# Shaping a minibinder for a DUF3892 protein

A histidine on one of the target's helices marks this site, beside a nonpolar patch of methionine and phenylalanine bordered by polar loops. The target is a DUF3892 domain-containing protein from Paenibacillus xerothermodurans, and its partner is a helical minibinder of 73 residues. Every structure and outcome here is a computed prediction, untested by experiment.

Target sequence: MGPHTVNPNKAIIRAVHYDNGAIGAVQFQNGAVADIAHAIGMAEAGMIEDVNTGRNREGQKTLRSYPDGDPSNNLSNLPRF

Starting binder: SPEVRLDIEMFPIFTARMKRKLRKARGSGEKMRVLRRFIRGVDFIYNRLRDKEPKAAEEVLRELAEFIKLVFQ

Each round mutates the working design, meaning the best binder so far. Residues belong to the binder unless identified as the target's.

## The loop edge and the nonpolar patch

Q: Arg20, on the first helix, only grazes target Asn9. What comes of changing arginine 20 to glutamate?

A: The variant ranks better and becomes the working design. Glu20 rests against target Pro8, while Ile13 gains target Asn30 and Ala16 gains target Val6. The shorter side chain may let the helix settle against these loops, although Glu3 now sits near the like-charged target Asp35.

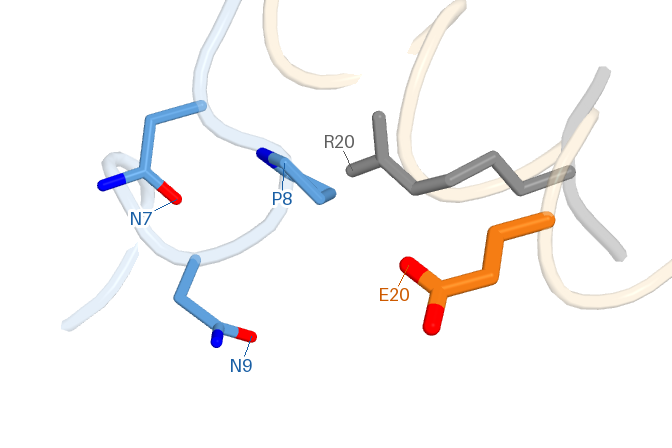
Arginine 20 to glutamate, with the old side chain gray, the new one orange, and target Asn7, Pro8 and Asn9 blue. Throughout, dashed lines are the polar contacts of just the one model drawn; only those that persist from model to model count as bonds in the text.

Q: Gly41, on the second helix, lightly brushes target Ala45 and Met47. How does glycine 41 to leucine fare?

A: It ranks far worse. Leu41 meets target Met47, but Arg37 loses its contact with target Gly46 and its salt bridge to target Glu49. The added bulk probably shifts the helix.

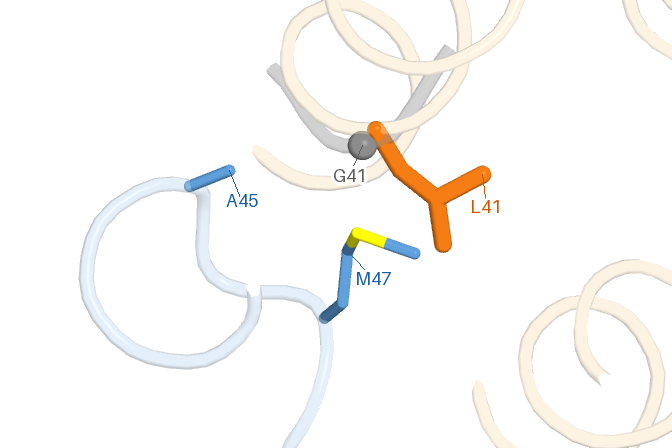
Glycine 41 to leucine, beside target Ala45 and Met47.

Q: Leu6 nestles against target Phe28, Ala34 and His38. What does leucine 6 to tyrosine do?

A: By the model, binding becomes far less likely, and the binder cannot be placed reliably. The ring may be too large for this spot.

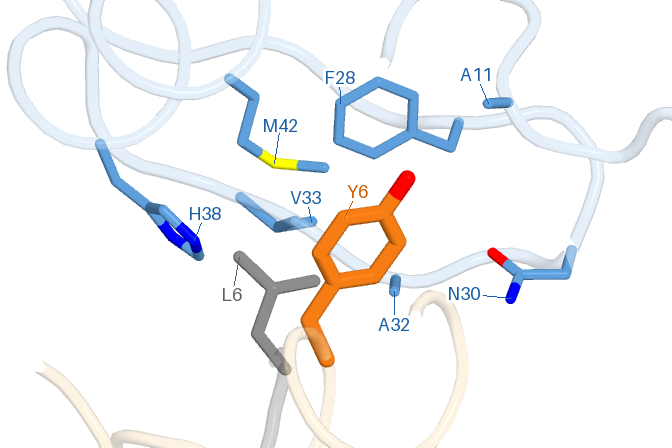
Leucine 6 to tyrosine, near target Phe28, His38 and Met42.

Q: Gly41 still hardly reaches target Ala45 and Met47. What about glycine 41 to alanine?

A: It ranks about the same and is not kept. Ala41 contacts target Met47, while Arg37 slips off target Gly46 and Phe44 off target His38. A methyl group seems to fit, with gains and losses balancing.

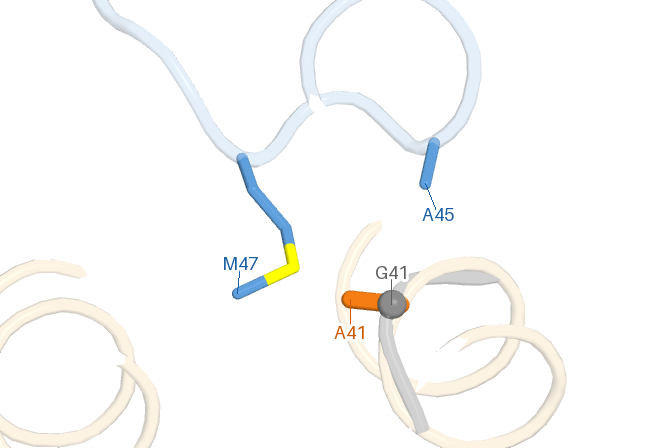
Glycine 41 to alanine, beside target Ala45 and Met47.

## The third helix and the histidine's surroundings

Q: Lys55, on the third helix, has no lasting target contact. Does lysine 55 to glutamate matter?

A: The ranking is essentially unchanged, and the working design stands. Glu55 also stays clear of the target, which probably explains why reversing the charge does so little.

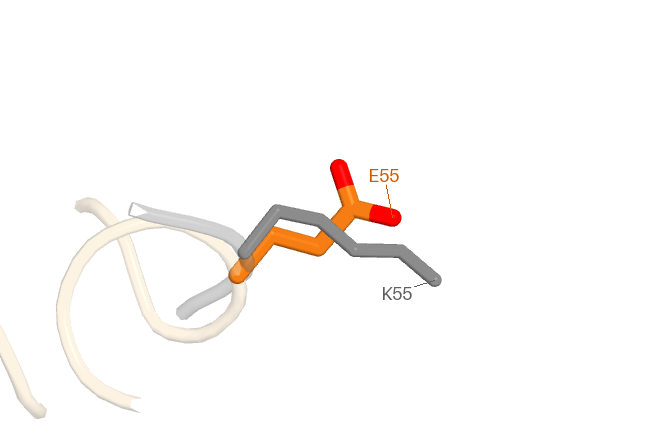
Lysine 55 to glutamate, with no target residue close enough to draw.

Q: Leu6 touches target Phe28, Ala34 and His38, while Arg40 touches target Ala45 and hydrogen-bonds to the backbone of target Glu44. What follows from leucine 6 to phenylalanine with arginine 40 to lysine?

A: The pair is far inferior by the score and yields no dependable arrangement. A ring at position 6 is suspect after the tyrosine result, but this round cannot separate the mutations.

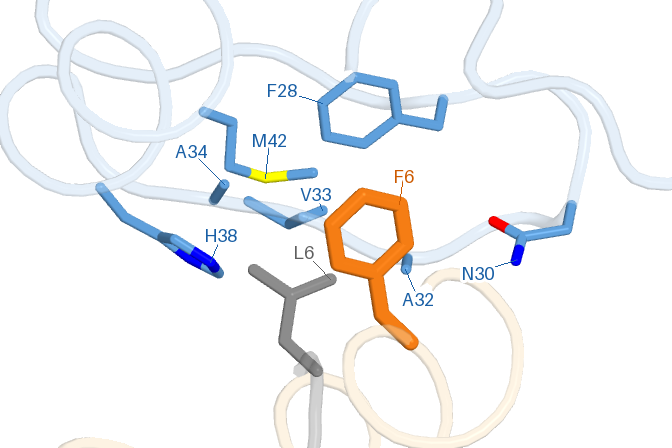
Leucine 6 to phenylalanine, near target Phe28, Ala34 and His38.

Q: Glu3 touches target His38 near target Asp35, and Phe44 spans target His38, Gly41, Met42, Ala45 and Met47. How do glutamate 3 to asparagine and phenylalanine 44 to threonine fare together?

A: They rank far worse. Asn3 still touches target His38, but Thr44 only skims target Ala45. Losing the ring's broad nonpolar coverage is a plausible cause, though neither mutation is tested alone.

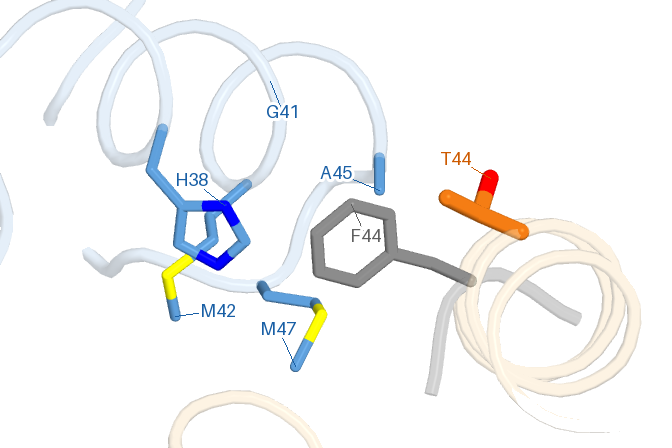
Phenylalanine 44 to threonine, facing target His38, Gly41, Met42, Ala45 and Met47.

Q: Arg48 lies against target His38 and hydrogen-bonds to it. What is the effect of arginine 48 to lysine?

A: The variant is far less likely to bind, by the model. Lys48 scarcely meets the histidine, and the hydrogen bond is gone. Arginine's reach and flat guanidinium group appear to matter beyond its charge.

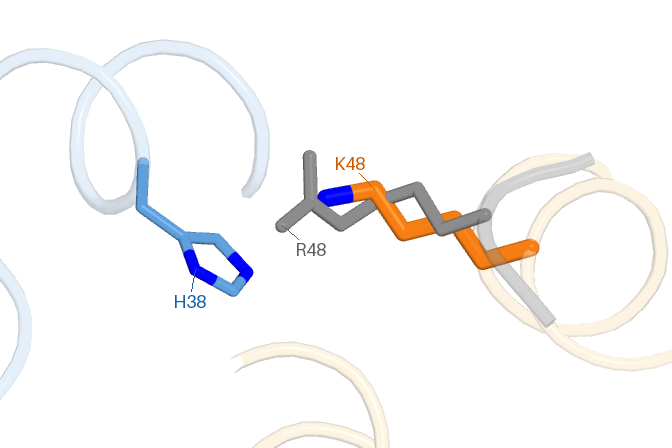
Arginine 48 to lysine, beside target His38.

## The polar rim and the central patch

Q: Arg17 touches target Pro8 and forms a salt bridge with target Glu49. What happens with arginine 17 to tyrosine?

A: It is superior by the score and is carried forward. Tyr17 lies along target Asn9, Lys10 and Glu49. Ile13 and Ala16 gain target Asn9, and Glu20 hydrogen-bonds to target Asn7. A closer fit to this loop seems to outweigh the lost salt bridge.

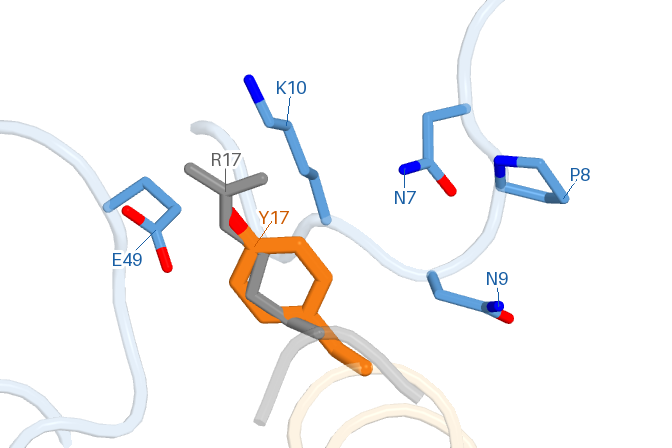
Arginine 17 to tyrosine, among target Pro8, Asn9, Lys10 and Glu49.

Q: Met10 sits against target Phe28 and Met42. How does methionine 10 to valine compare?

A: It ranks far worse. Val10 keeps both partners, but Ala16 loses target Asn9 and Glu20 loses its bond to target Asn7. The local contacts do not explain so large a drop.

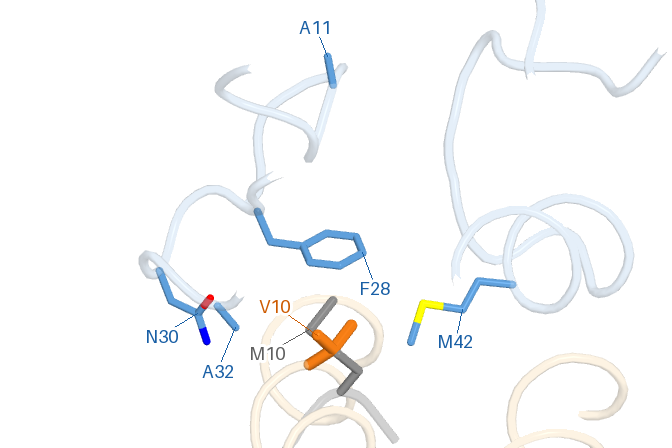
Methionine 10 to valine, near target Ala11, Phe28 and Met42.

Q: Leu6 now contacts target Ala34 and His38, next to Met10 on target Phe28 and Met42. What about leucine 6 to glutamine with methionine 10 to tyrosine?

A: By the score, the result is far inferior. Gln6 keeps leucine's partners, and Tyr10 adds target Ile12 and Met47, hydrogen-bonding to the latter's backbone. However, Ile13, Ala16 and Tyr17 all leave target Asn9, suggesting that the pair displaces the helix from the loop.

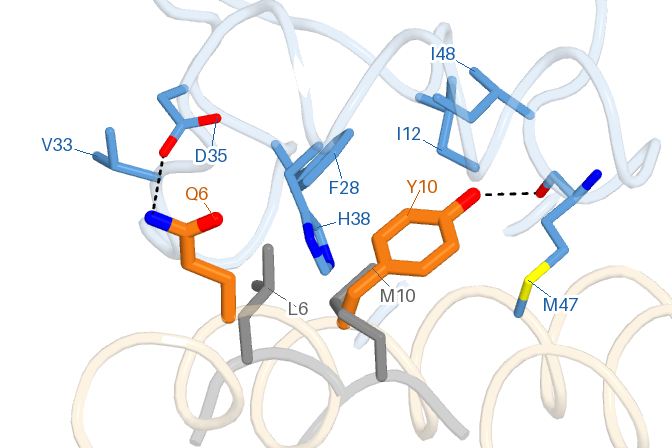
Methionine 10 to tyrosine and leucine 6 to glutamine, near target Ile12, Phe28, His38 and Met47.

Q: Arg37 hydrogen-bonds to the backbone of target Gly46 and pairs with the charge of target Glu49. Where does arginine 37 to threonine lead?

A: Binding is far less likely, by the model. Thr37 merely brushes target Ala45 and Gly46, and is presumably too short to replace either polar link.

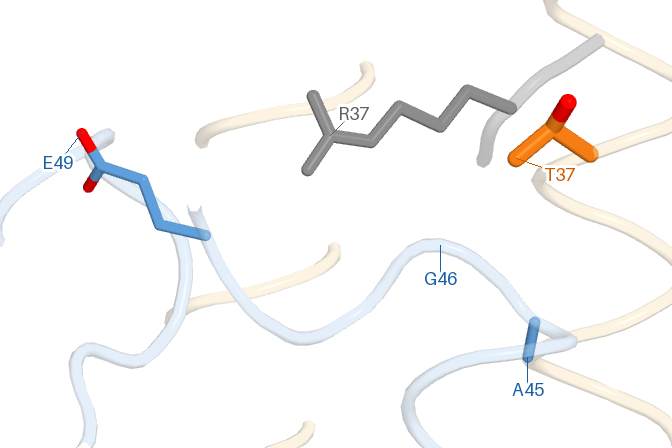
Arginine 37 to threonine, beside target Ala45, Gly46 and Glu49.

Q: With Leu6 against target Ala34 and His38, what does leucine 6 to phenylalanine do alone?

A: It ranks far worse, and the binder's placement is uncertain. In this working design the ring is enough to cause the drop, probably through crowding.

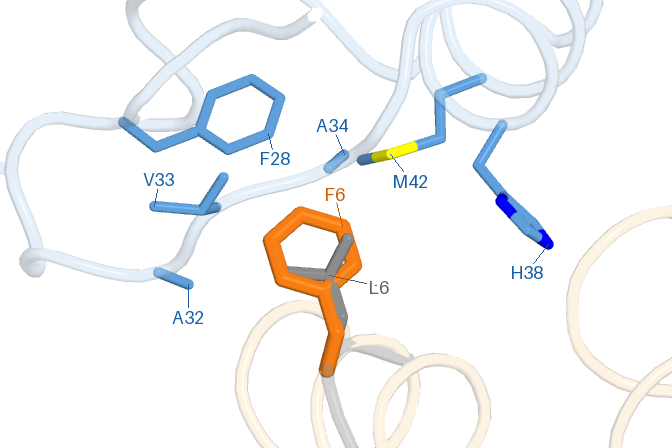
Leucine 6 to phenylalanine, among target Phe28, Ala34, His38 and Met42.

Q: Met10 still rests on target Phe28 and Met42. How does methionine 10 to leucine turn out?

A: It is far inferior by the score, with no trustworthy complex to inspect. Together with the valine result, this suggests a need for methionine's flexible, unbranched chain.

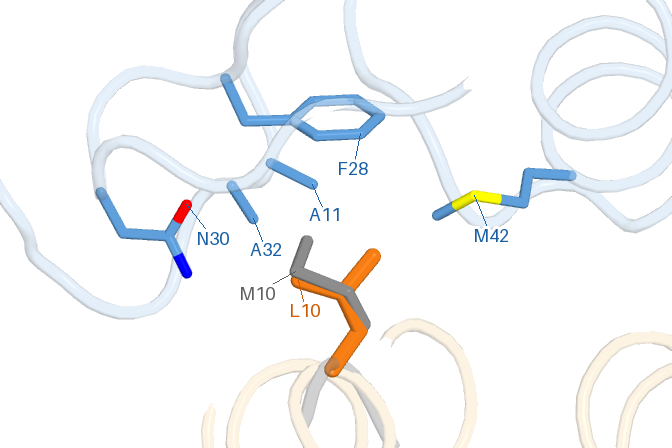
Methionine 10 to leucine, laid onto the earlier design's pose near target Ala11, Phe28 and Met42.

Q: Leu6 meets target Ala34 and His38, and Phe44 covers the target patch around Met42 and Met47. What comes of leucine 6 to threonine plus phenylalanine 44 to leucine?

A: The variant ranks far worse and finds no reliable orientation. Both mutations shrink nonpolar side chains, so either or both could be responsible.

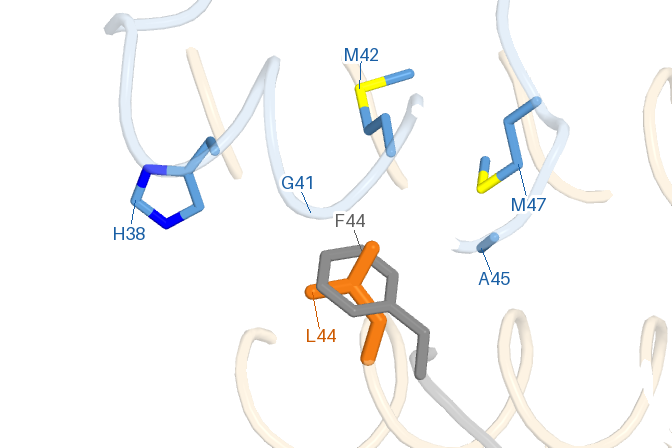
Phenylalanine 44 to leucine, facing target His38, Met42, Ala45 and Met47.

## The asparagine loop and the target helix's end

Q: Ile13 touches target Asn9, and Gly41 grazes target Ala45 and Met47. What happens with isoleucine 13 to leucine and glycine 41 to alanine?

A: The variant is more likely to bind, by the model, and both mutations enter the working design. Leu13 keeps target Asn9, Ala41 contacts target Met47, Phe14 gains target Gly46, and Tyr17 hydrogen-bonds to target Glu49. Alanine alone is neutral in an earlier design, so the gain may come from leucine or from the combination.

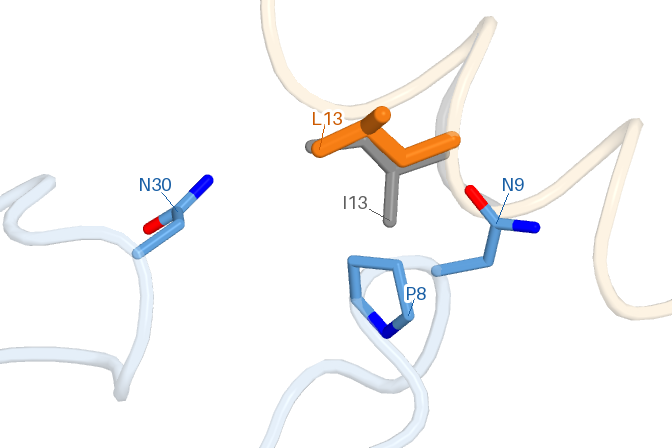
Isoleucine 13 to leucine, near target Pro8, Asn9 and Asn30.

Q: Glu20 now hydrogen-bonds to target Asn7 and Asn9. How does glutamate 20 to leucine fare?

A: It ranks worse. Leu20 makes no persistent contact, and Ala16 loses target Asn9. The likely reason is that leucine's side chain cannot accept hydrogen bonds from the asparagines.

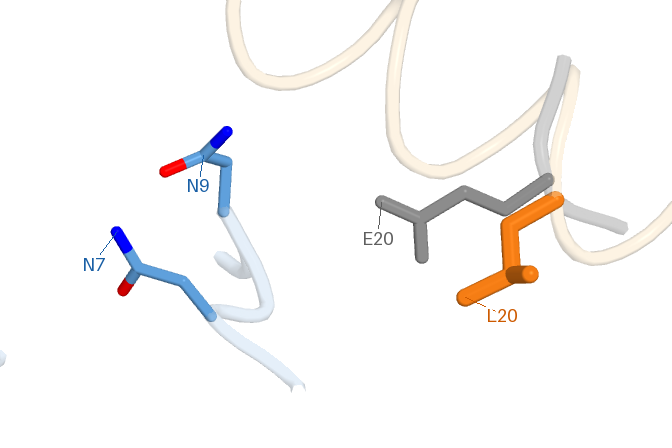
Glutamate 20 to leucine, beside target Asn7 and Asn9.

Q: Lys24 has no stable target partner, and Arg40 leans on target Ala45. What do lysine 24 to glutamate and arginine 40 to phenylalanine change?

A: The pair is about level by the score and is not adopted. Glu24 remains unengaged, and Phe40 just skims target Ala45. Neither position appears to contribute much here.

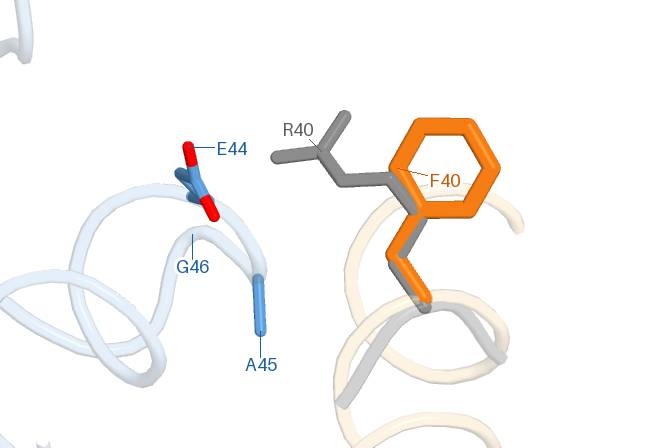
Arginine 40 to phenylalanine, near target Glu44, Ala45 and Gly46.

Q: Arg37 still links to the backbone of target Gly46 and to target Glu49. What about arginine 37 to histidine?

A: It is inferior by the score. His37 keeps the backbone hydrogen bond but loses the salt bridge, while Leu13 and Ala16 leave target Asn9. The surviving bond may explain why the drop is smaller than with threonine.

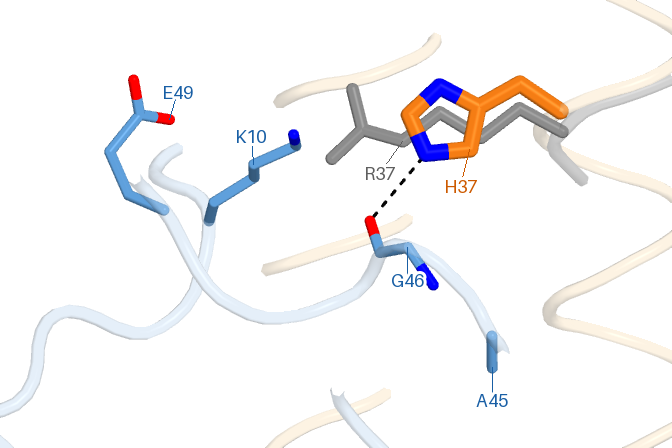
Arginine 37 to histidine, near target Lys10, Gly46 and Glu49.

## The whole interface

The best design carries isoleucine 13 to leucine, arginine 17 to tyrosine, arginine 20 to glutamate and glycine 41 to alanine. It ranks far better than the start, and its interface is predicted with confidence.

Final binder: SPEVRLDIEMFPLFTAYMKEKLRKARGSGEKMRVLRRFIRAVDFIYNRLRDKEPKAAEEVLRELAEFIKLVFQ

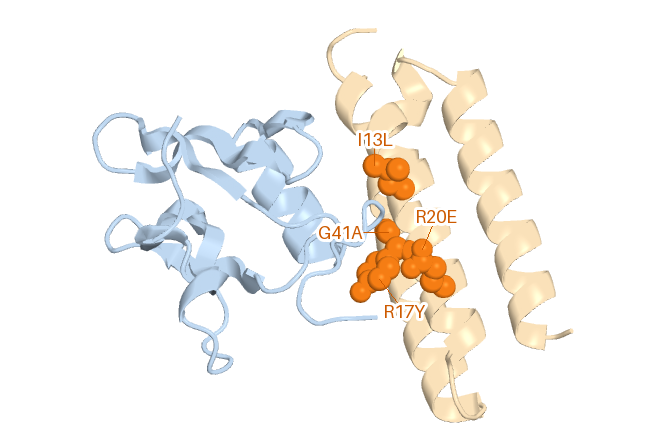
The final complex, with the target pale blue, the binder pale orange and the changed side chains as orange spheres.

At the centre, the predictions favor nonpolar side chains of particular shapes: Leu6 against target Ala34 and His38, unbranched Met10 against target Phe28 and Met42, and the broad ring of Phe44 across the target helix. Phe14, Ile45 and a small Ala41 surround target Met47. Target His38 takes hydrogen bonds from Arg48 and from Asp7, which is never varied.

At the rim, they favor Leu13 and Tyr17 along target Asn9, a hydrogen-bond acceptor such as Glu20 for the target's asparagines, and a long, positive Arg37 reaching target Gly46 and Glu49. Positions 24, 40 and 55 appear more tolerant.

The predictions argue against rings at position 6, branched replacements at 10, bulk at 41, a nonpolar residue at 20, and shorter substitutes for Arg37 or Arg48. They favor a binder that fills the central patch while keeping its hold on the loops beside it.